Mutating a nanobody against tight junction protein ZO-1

Target, tight junction protein ZO-1: GSHMRPSMKLVKFRKGDSVGLRLAGGNDVGIFVAGVLEDSPAAKEGLEEGDQILRVNNVDFTNIIREEAVLFLLDLPKGEEVTILAQKKKAAGGGLWFSDWL

Starting binder, a 118-residue nanobody (VHH): QVQLVESGGGLVQAGGSLRLSCAASGSTFIFDYMGWYRQAPGKQRDFLAVITRSGRTLYADSVKGRFTISRDNAKNTAYLQMNSLKVEDTAVYYCAALKLGPRNTEYWGQGTQVTVSS

Folding the sequences together gives this model.
Amino acid sequence: GSHMRPSMKLVKFRKGDSVGLRLAGGNDVGIFVAGVLEDSPAAKEGLEEGDQILRVNNVDFTNIIREEAVLFLLDLPKGEEVTILAQKKKAAGGGLWFSDWL
Amino acid sequence: QVQLVESGGGLVQAGGSLRLSCAASGSTFIFDYMGWYRQAPGKQRDFLAVITRSGRTLYADSVKGRFTISRDNAKNTAYLQMNSLKVEDTAVYYCAALKLGPRNTEYWGQGTQVTVSS
């Protein structure tokens, strides 16, 4: 089981046509939320710009390259429950790369 | 034991085409992702393309429109069609496969040389 720290969030929502996220990050720096679509299910459940994504469903996002992270989110079926374990960060992380809206 | 073996590399003139193949053996499962990377001497390994089990793809900007990744799940094989090759495409090309989970497992081939001459 997970050990939740005060800065951690567990966000659950159903995927619509998209997950409503934009990602930032790079090789060994991790995958971060660069944007959350206003009024999306992810936004309503509390996912915020700057959060580091640690896990999506049963998949480790701390050891995944950015392109694979993008494709994982794109390939989730519409209607599938999405559970994101995220950690709020004070300073902007994520390196120089940003995805398109997913 | 899982092995990935690349083939199809070689010498080609600029503007030419090559098709790389990556055959997996020893796997009792279909990989979640298969992808292609390349590494020129003294440089970092660069992402080129990745394809999901369902066929969704993503490409590096440097190869969009010129390279096409595909896969055959029944053969556990991935392909990279490379068109309009340039001298700067010269590198060792690596196939990779990924099994996603609580701890992701990566598999890598040994690489195949592609040399593009002017």
């Amino acid at each position: 089981g997970s050990h939740m720290r005060p800065s951690m969030k567990l966000v659950k929502f159903r995927k619509g046509d998209s997950v409503g996220l934009r990602l930032a990050g790079g090789n060994d720096v991790g995958i971060f939320v660069a944007g959350v679509l206003e009024d999306s299910p992810a936004a309503k459940e509390g996912l915020e710009e700057g959060d580091q994504i640690l896990r999506v469903n049963n998949v480790d996002f701390t050891n995944i390259i950015r392109e694979e992270a993008v494709l994982f989110l794109l390939d989730l079926p519409k209607g599938e429950e999405v559970t994101i374990l995220a950690q709020k960060k004070k300073a902007a992380g994520g390196g120089l790369w940003f995805s398109d809206w997913l | 034991q899982v092995q990935l073996v690349e083939s199809g590399g070689g010498l080609v003139q600029a503007g030419g085409s090559l098709r790389l193949s990556c055959a997996a053996s020893g796997s009792t499962f279909i990989f979640d992702y298969m992808g292609w990377y390349r590494q020129a001497p003294g440089k970092q390994r660069d992402f080129l393309a990745v394809i999901t089990r369902s066929g969704r793809t993503l490409y590096a900007d440097s190869v969009k429109g010129r390279f096409t990744i595909s896969r055959d799940n029944a053969k556990n094989t991935a392909y990279l069609q490379m068109n309009s090759l340039k001298v700067e495409d010269t590198a060792v090309y690596y196939c990779a496969a990924l099994k996603l989970g609580p701890r992701n497992t990566e598999y890598w081939g040994q690489g195949t040389q592609v040399t593009v001459s002017s």

The site on ZO-1 centers on a helix that presents the hydrophobic Val70, Leu71, Phe72 and Leu74 among the acidic Glu67, Glu68 and Asp75. Next to it lie a loop, contributing Asn58, Val59, Asp60, Asn63, Ile64 and Ile65, and the strand residue Arg55. Numbering runs sequentially along each chain shown and follows no antibody scheme.

All structures and outcomes here are in silico predictions based on how a model rates the interface, and none is a measurement. Each mutant is made from the best design so far, called the reference, and compared with it. Mutations always refer to the binder. The initial reference is the starting nanobody, which the model cannot place on the target with confidence.

Y33D, in CDR1, reduces predicted binding. It exchanges a large aromatic side chain for a short, negatively charged one, which might be unwelcome near an acidic helix. Neither the mutant nor the reference has a reliable pose, however, so there are no contacts to test that idea against. Tyr33 stays.

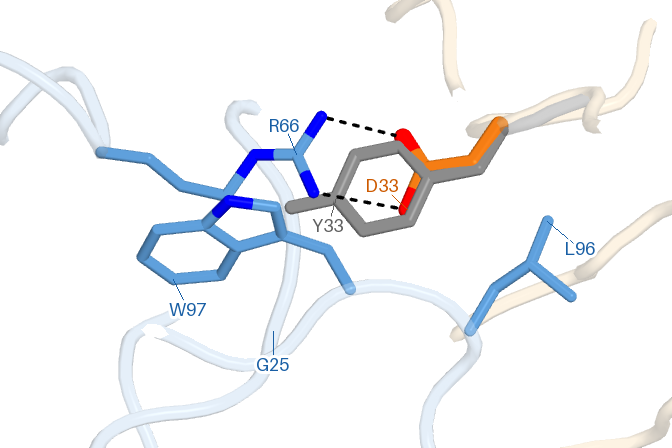
Y33D, with the old binder laid onto the new pose, the old side chain in gray, the new one in orange and target residues Gly25, Arg66, Leu96 and Trp97 in blue. Throughout, dashed lines are the polar contacts of just the one model drawn; the text goes by what most predictions agree on, which may be fewer bonds.

R56Y, in CDR2, ranks worse than the reference. The binder gives up a flexible, positively charged side chain for a neutral ring with a hydroxyl. Its position on the target remains uncertain, and the mutation is dropped.

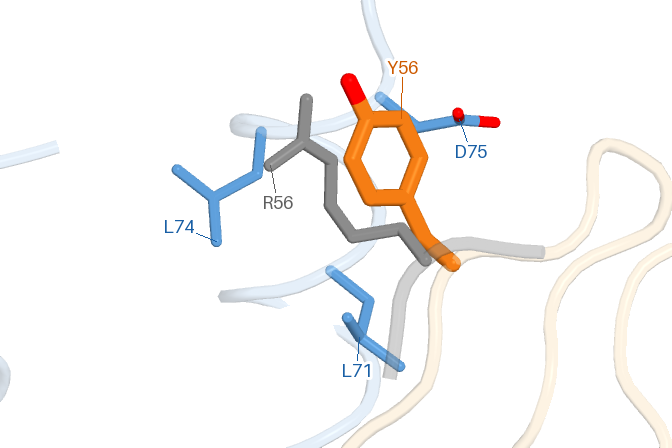
R56Y, shown with target residues Leu71, Leu74 and Asp75.

R56F also scores below the reference. With or without a hydroxyl, a ring does less well than arginine here in the starting sequence. No dependable pose is available to show why, and Arg56 is retained.

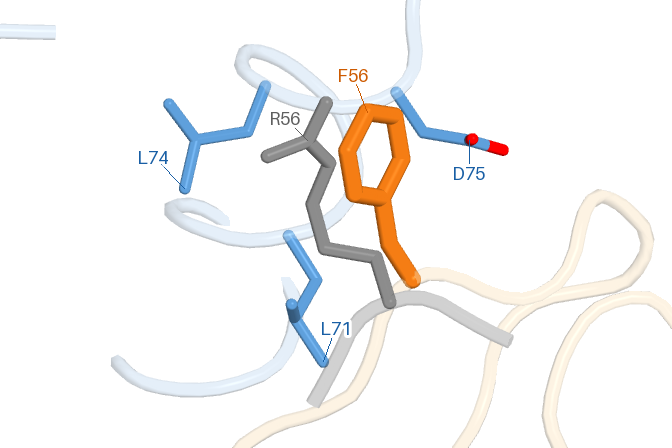
R56F, shown with target residues Leu71, Leu74 and Asp75.

L100K, in CDR3, is predicted to impair binding. Lysine puts a positive charge where there was a branched hydrocarbon. Although the site carries several acids, this added charge does not settle the binder on it, and Leu100 stays.

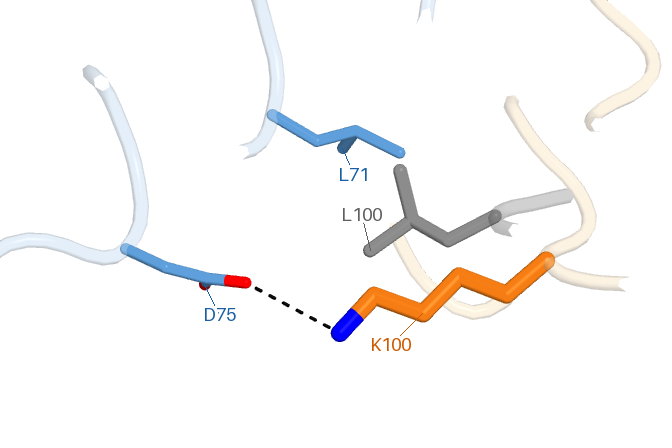
L100K, with the old binder laid onto the new pose and target residues Leu71 and Asp75 drawn.

Y33W reduces predicted binding. Tryptophan keeps the position aromatic but is bulkier than tyrosine and has a polar NH in its ring system. The placement is again unreliable, so all that can be said is that a larger aromatic does not help. The mutation is discarded.

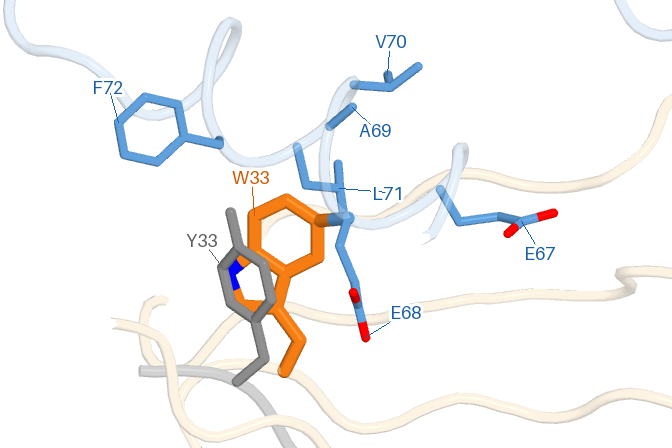
Y33W, shown with the target stretch from Glu67 to Phe72.

L98P, in CDR3, ranks worse. Proline restricts the backbone and removes its amide hydrogen, which could disturb the way the loop begins. With no trustworthy pose before or after, this remains a conjecture, and Leu98 is kept.

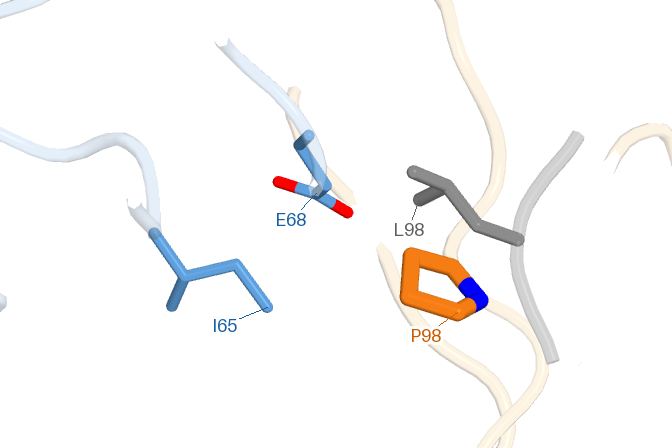
L98P, with the old binder laid onto the new pose and target residues Ile65 and Glu68 drawn.

N104P, further along CDR3, scores below the reference. It stiffens the loop and removes a side-chain amide able to donate and accept hydrogen bonds. The complex is too uncertain to separate these effects, and Asn104 remains.

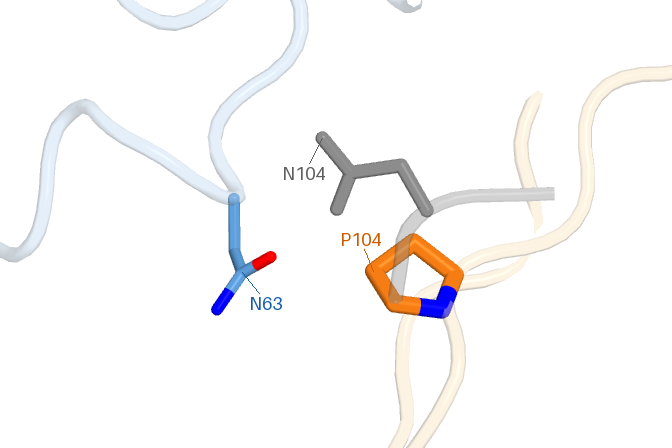
N104P, with the old binder laid onto the new pose and target residue Asn63 drawn.

With G101L, predicted binding is reduced. Glycine allows backbone turns and close approaches that are difficult for other residues, and a leucine in CDR3 may interfere with either. The model still finds no convincing placement, and Gly101 stays.

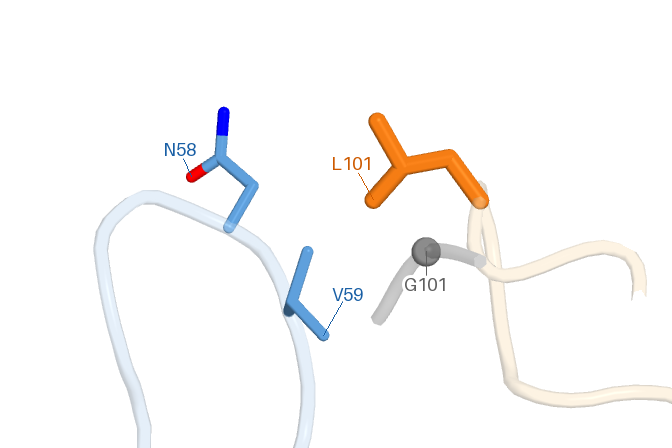
G101L, shown with target residues Asn58 and Val59.

L100G ranks worse than the reference. It removes the side chain altogether and makes CDR3 more flexible. Since lysine also does worse here, the hydrophobic bulk of leucine may be useful, though neither mutant has a pose firm enough to confirm this. The starting sequence is still the reference.

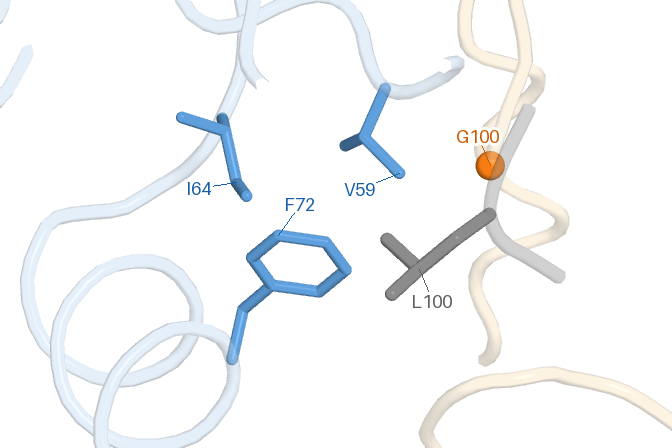
L100G, shown with target residues Val59, Ile64 and Phe72.

Y33F improves predicted binding and becomes the reference. The model now places the nanobody with confidence, with Phe33 resting against Glu68, Leu71 and Phe72 of the target helix. The only chemical difference is the loss of the tyrosine hydroxyl, which would plausibly be costly to bury against this largely nonpolar patch. That reading also fits the charged aspartate and the larger tryptophan: the position seems to suit a ring of modest size with no polar group.

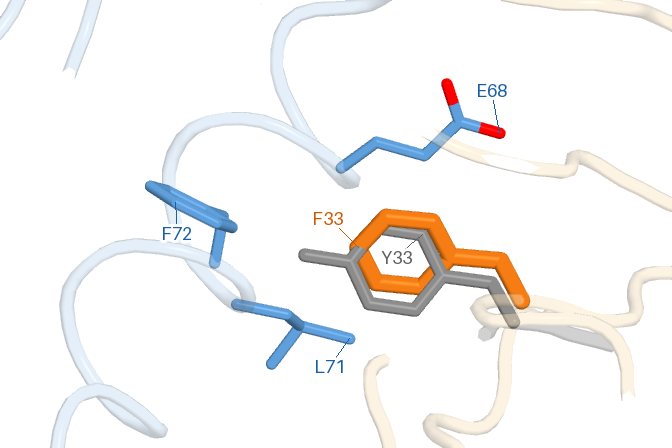
Y33F, shown with target residues Glu68, Leu71 and Phe72.

R56S leaves predicted binding essentially unchanged. In the reference, Arg56 lies along the target's Leu71, Leu74 and Asp75 and forms a salt bridge with Asp75. Serine loses the packing and the charge pairing but makes a hydrogen bond to the same aspartate. A polar link to Asp75 may be enough, and the bulky rings tried earlier may be poorly suited to making one, although they were tested before Y33F. With no gain from the change, Arg56 stays.

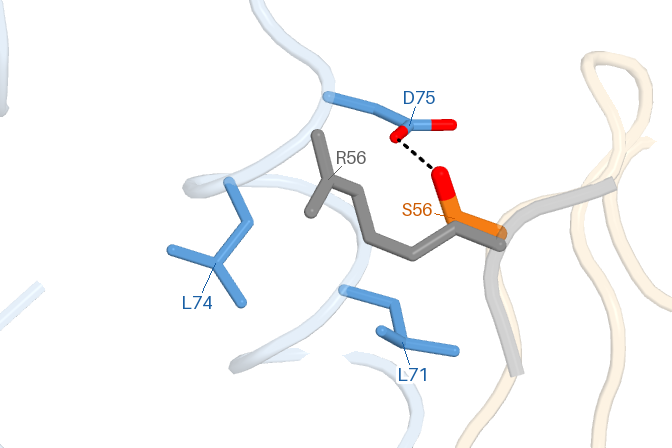
R56S, shown with target residues Leu71, Leu74 and Asp75.

With N104M, the modelled interface deteriorates sharply. Asn104 of the reference hydrogen-bonds to the backbone of Asp60 and Asn63 in the target loop. The methionine side chain has no comparable polar group, and the mutant can no longer be placed reliably. This suggests that the asparagine anchors CDR3 to the loop, which would also fit the poorer result with proline. The mutation is rejected.

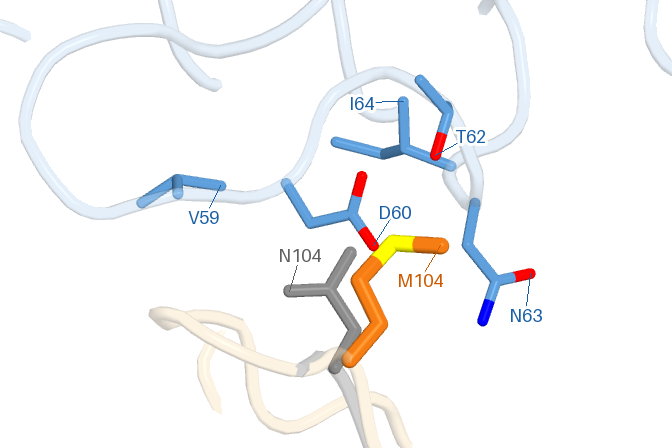
N104M, with the mutant laid onto the earlier design's pose and target residues Val59, Asp60, Thr62, Asn63 and Ile64 drawn.

S54F, in CDR2, ranks about level with the reference. Ser54 hydrogen-bonds to the target's Asp75, whereas phenylalanine only brushes that residue. The bond therefore looks dispensable, perhaps because binder residues Thr52 and Arg56 also engage Asp75. The ring brings no net benefit, so Ser54 is kept.

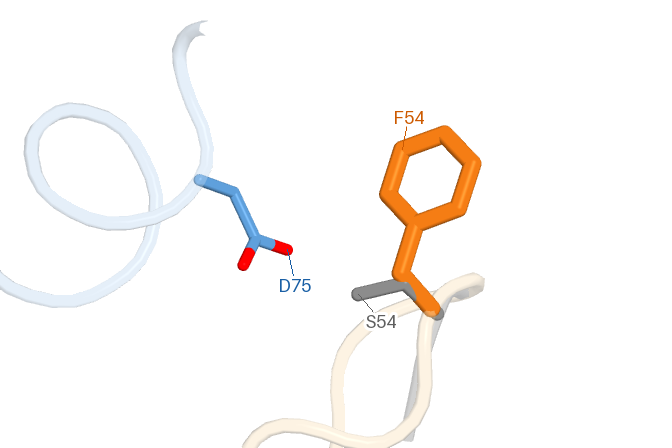
S54F, shown with target residue Asp75.

T52N, also in CDR2, improves predicted binding by a large margin. Thr52 sits against the target's Leu71 and Asp75 and hydrogen-bonds to Asp75, while Asn52 makes only slight contact with either in this mutant's model. These contacts do not explain the gain. Exchanging a branched side chain for an amide might let CDR2 sit more comfortably on the helix, but that is speculation. The reference becomes Y33F/T52N.

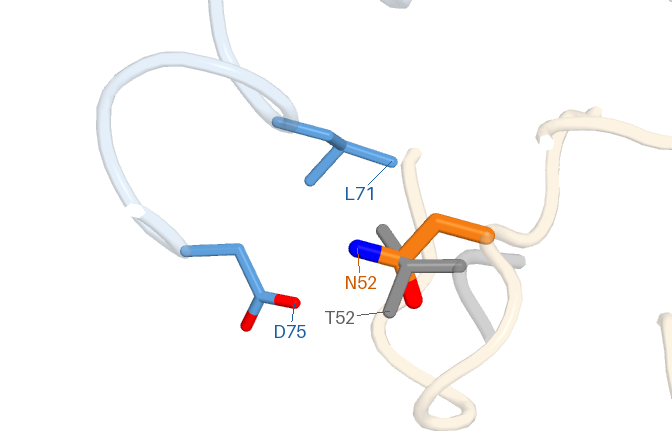
T52N, shown with target residues Leu71 and Asp75.

V50L, in CDR2, is predicted to impair binding. Val50 only grazes the target's Glu67, Glu68 and Leu71, and the longer leucine presses against them more fully, but the interface shifts elsewhere. Binder Phe47 loses its contact with Ile65, Leu58 loses Leu71, and Ser54 loses its hydrogen bond to Asp75. Binder Leu98 gains contact with Glu68 and Glu106 with Ile65, yet Glu106 also comes close to the like charge of Glu68. The extra bulk seems to push the binder into a less favorable position, and Val50 stays.

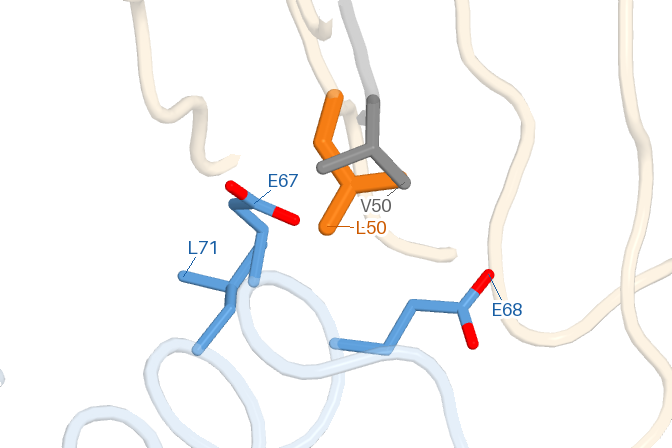
V50L, shown with target residues Glu67, Glu68 and Leu71.

N104G scores far below the reference. The hydrogen bonds from Asn104 to the backbone of the target's Asp60 and Asn63 go with the side chain, and the pose becomes uncertain. Glycine adds no bulk, so crowding cannot be the common explanation at this position. Proline, methionine and glycine all lack the side-chain amide, which makes its loss the likeliest cause. Asn104 is retained.

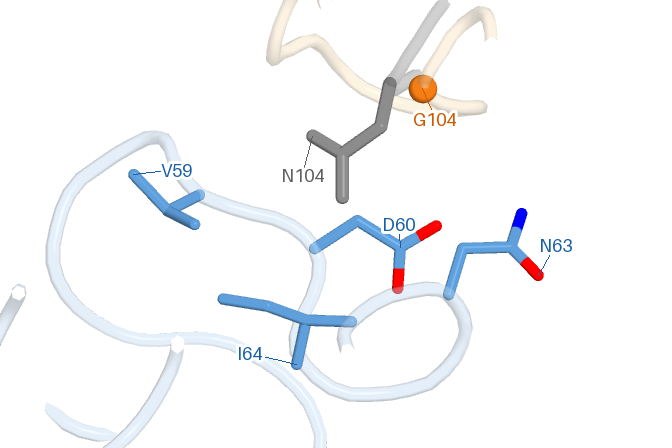
N104G, shown with target residues Val59, Asp60, Asn63 and Ile64.

With L98F, the modelled interface deteriorates. Leu98 lightly touches the target's Ile64 and Glu68, and phenylalanine makes fuller contact with Ile65 and Glu68. Meanwhile binder Phe47 comes away from Ile65, and Leu100 trades its contact with Phe72 for one with Ile64. Binder Arg56 gains a hydrogen bond to the backbone of Leu74, evidently without making up the difference. As with V50L, a larger residue appears to displace useful neighbors, and the mutation is not kept.

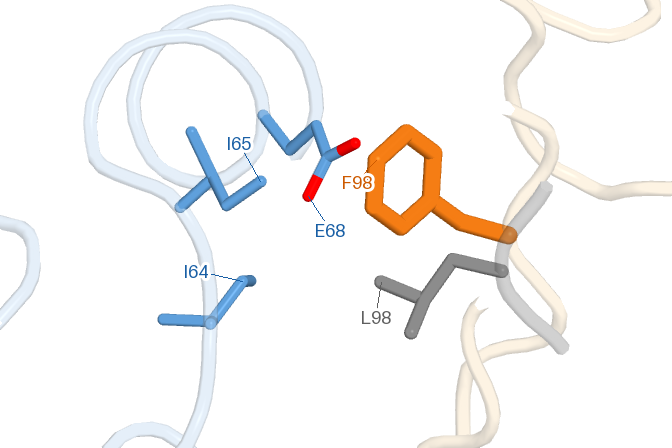
L98F, shown with target residues Ile64, Ile65 and Glu68.

L58M, in CDR2, improves predicted binding and is carried forward. Methionine lies against the same target residues as leucine does, Glu67, Val70 and Leu71, so the contacts alone do not account for the difference. Its unbranched, flexible side chain may follow the helix surface more closely while remaining hydrophobic.

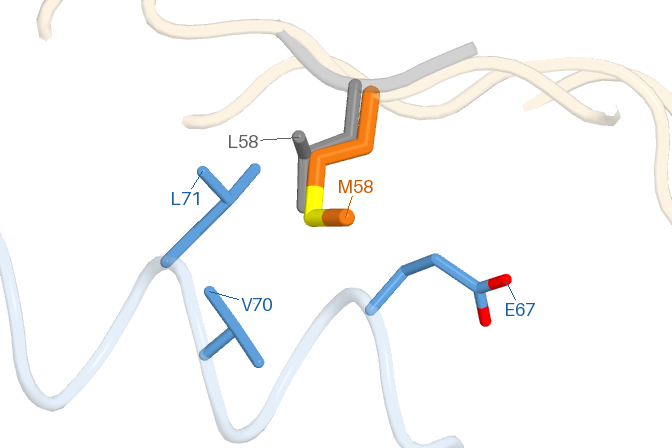
L58M, shown with target residues Glu67, Val70 and Leu71.

The best design overall is Y33F/T52N/L58M, which ranks far above the starting nanobody and has a confidently predicted interface.

Final sequence: QVQLVESGGGLVQAGGSLRLSCAASGSTFIFDFMGWYRQAPGKQRDFLAVINRSGRTMYADSVKGRFTISRDNAKNTAYLQMNSLKVEDTAVYYCAALKLGPRNTEYWGQGTQVTVSS

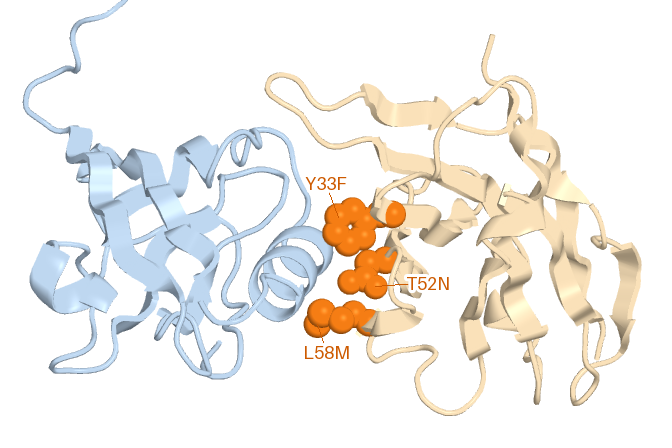
The whole final complex, with ZO-1 in pale blue, the nanobody in pale orange and the side chains that differ from the start as orange spheres.

On the target helix, the predictions favor nonpolar side chains gathered around Leu71. In the final model, binder Phe33 covers Glu68 and Leu71, Met58 covers Glu67, Val70 and Leu71, and the framework residue Phe47 meets Ile65 and Glu67. At the far end of the helix they favor polar partners for the target's Asp75. Binder Asn52 and Ser54 both hydrogen-bond to it in this model, and Arg56 forms a salt bridge with it while lying against Leu71 and Leu74. Of these, asparagine at 52 brings the large predicted gain, while 54 and 56 each tolerate a substitution.

On the target loop, the predictions favor an intact CDR3. Binder Leu100 fits against Val59 and the helix residue Phe72, Gly101 makes a backbone-to-backbone hydrogen bond with Asp60, and Asn104 bonds to the backbone of Asp60 and Asn63. Above all they argue against replacing Asn104. They also disfavor tyrosine, tryptophan or aspartate at 33, lysine or glycine at 100, leucine at 101, proline at 98 and, at least in the starting sequence, aromatic rings at 56. Extra bulk at 50 or 98 is likewise best avoided, since it adds local contact but is predicted to weaken the interface as a whole.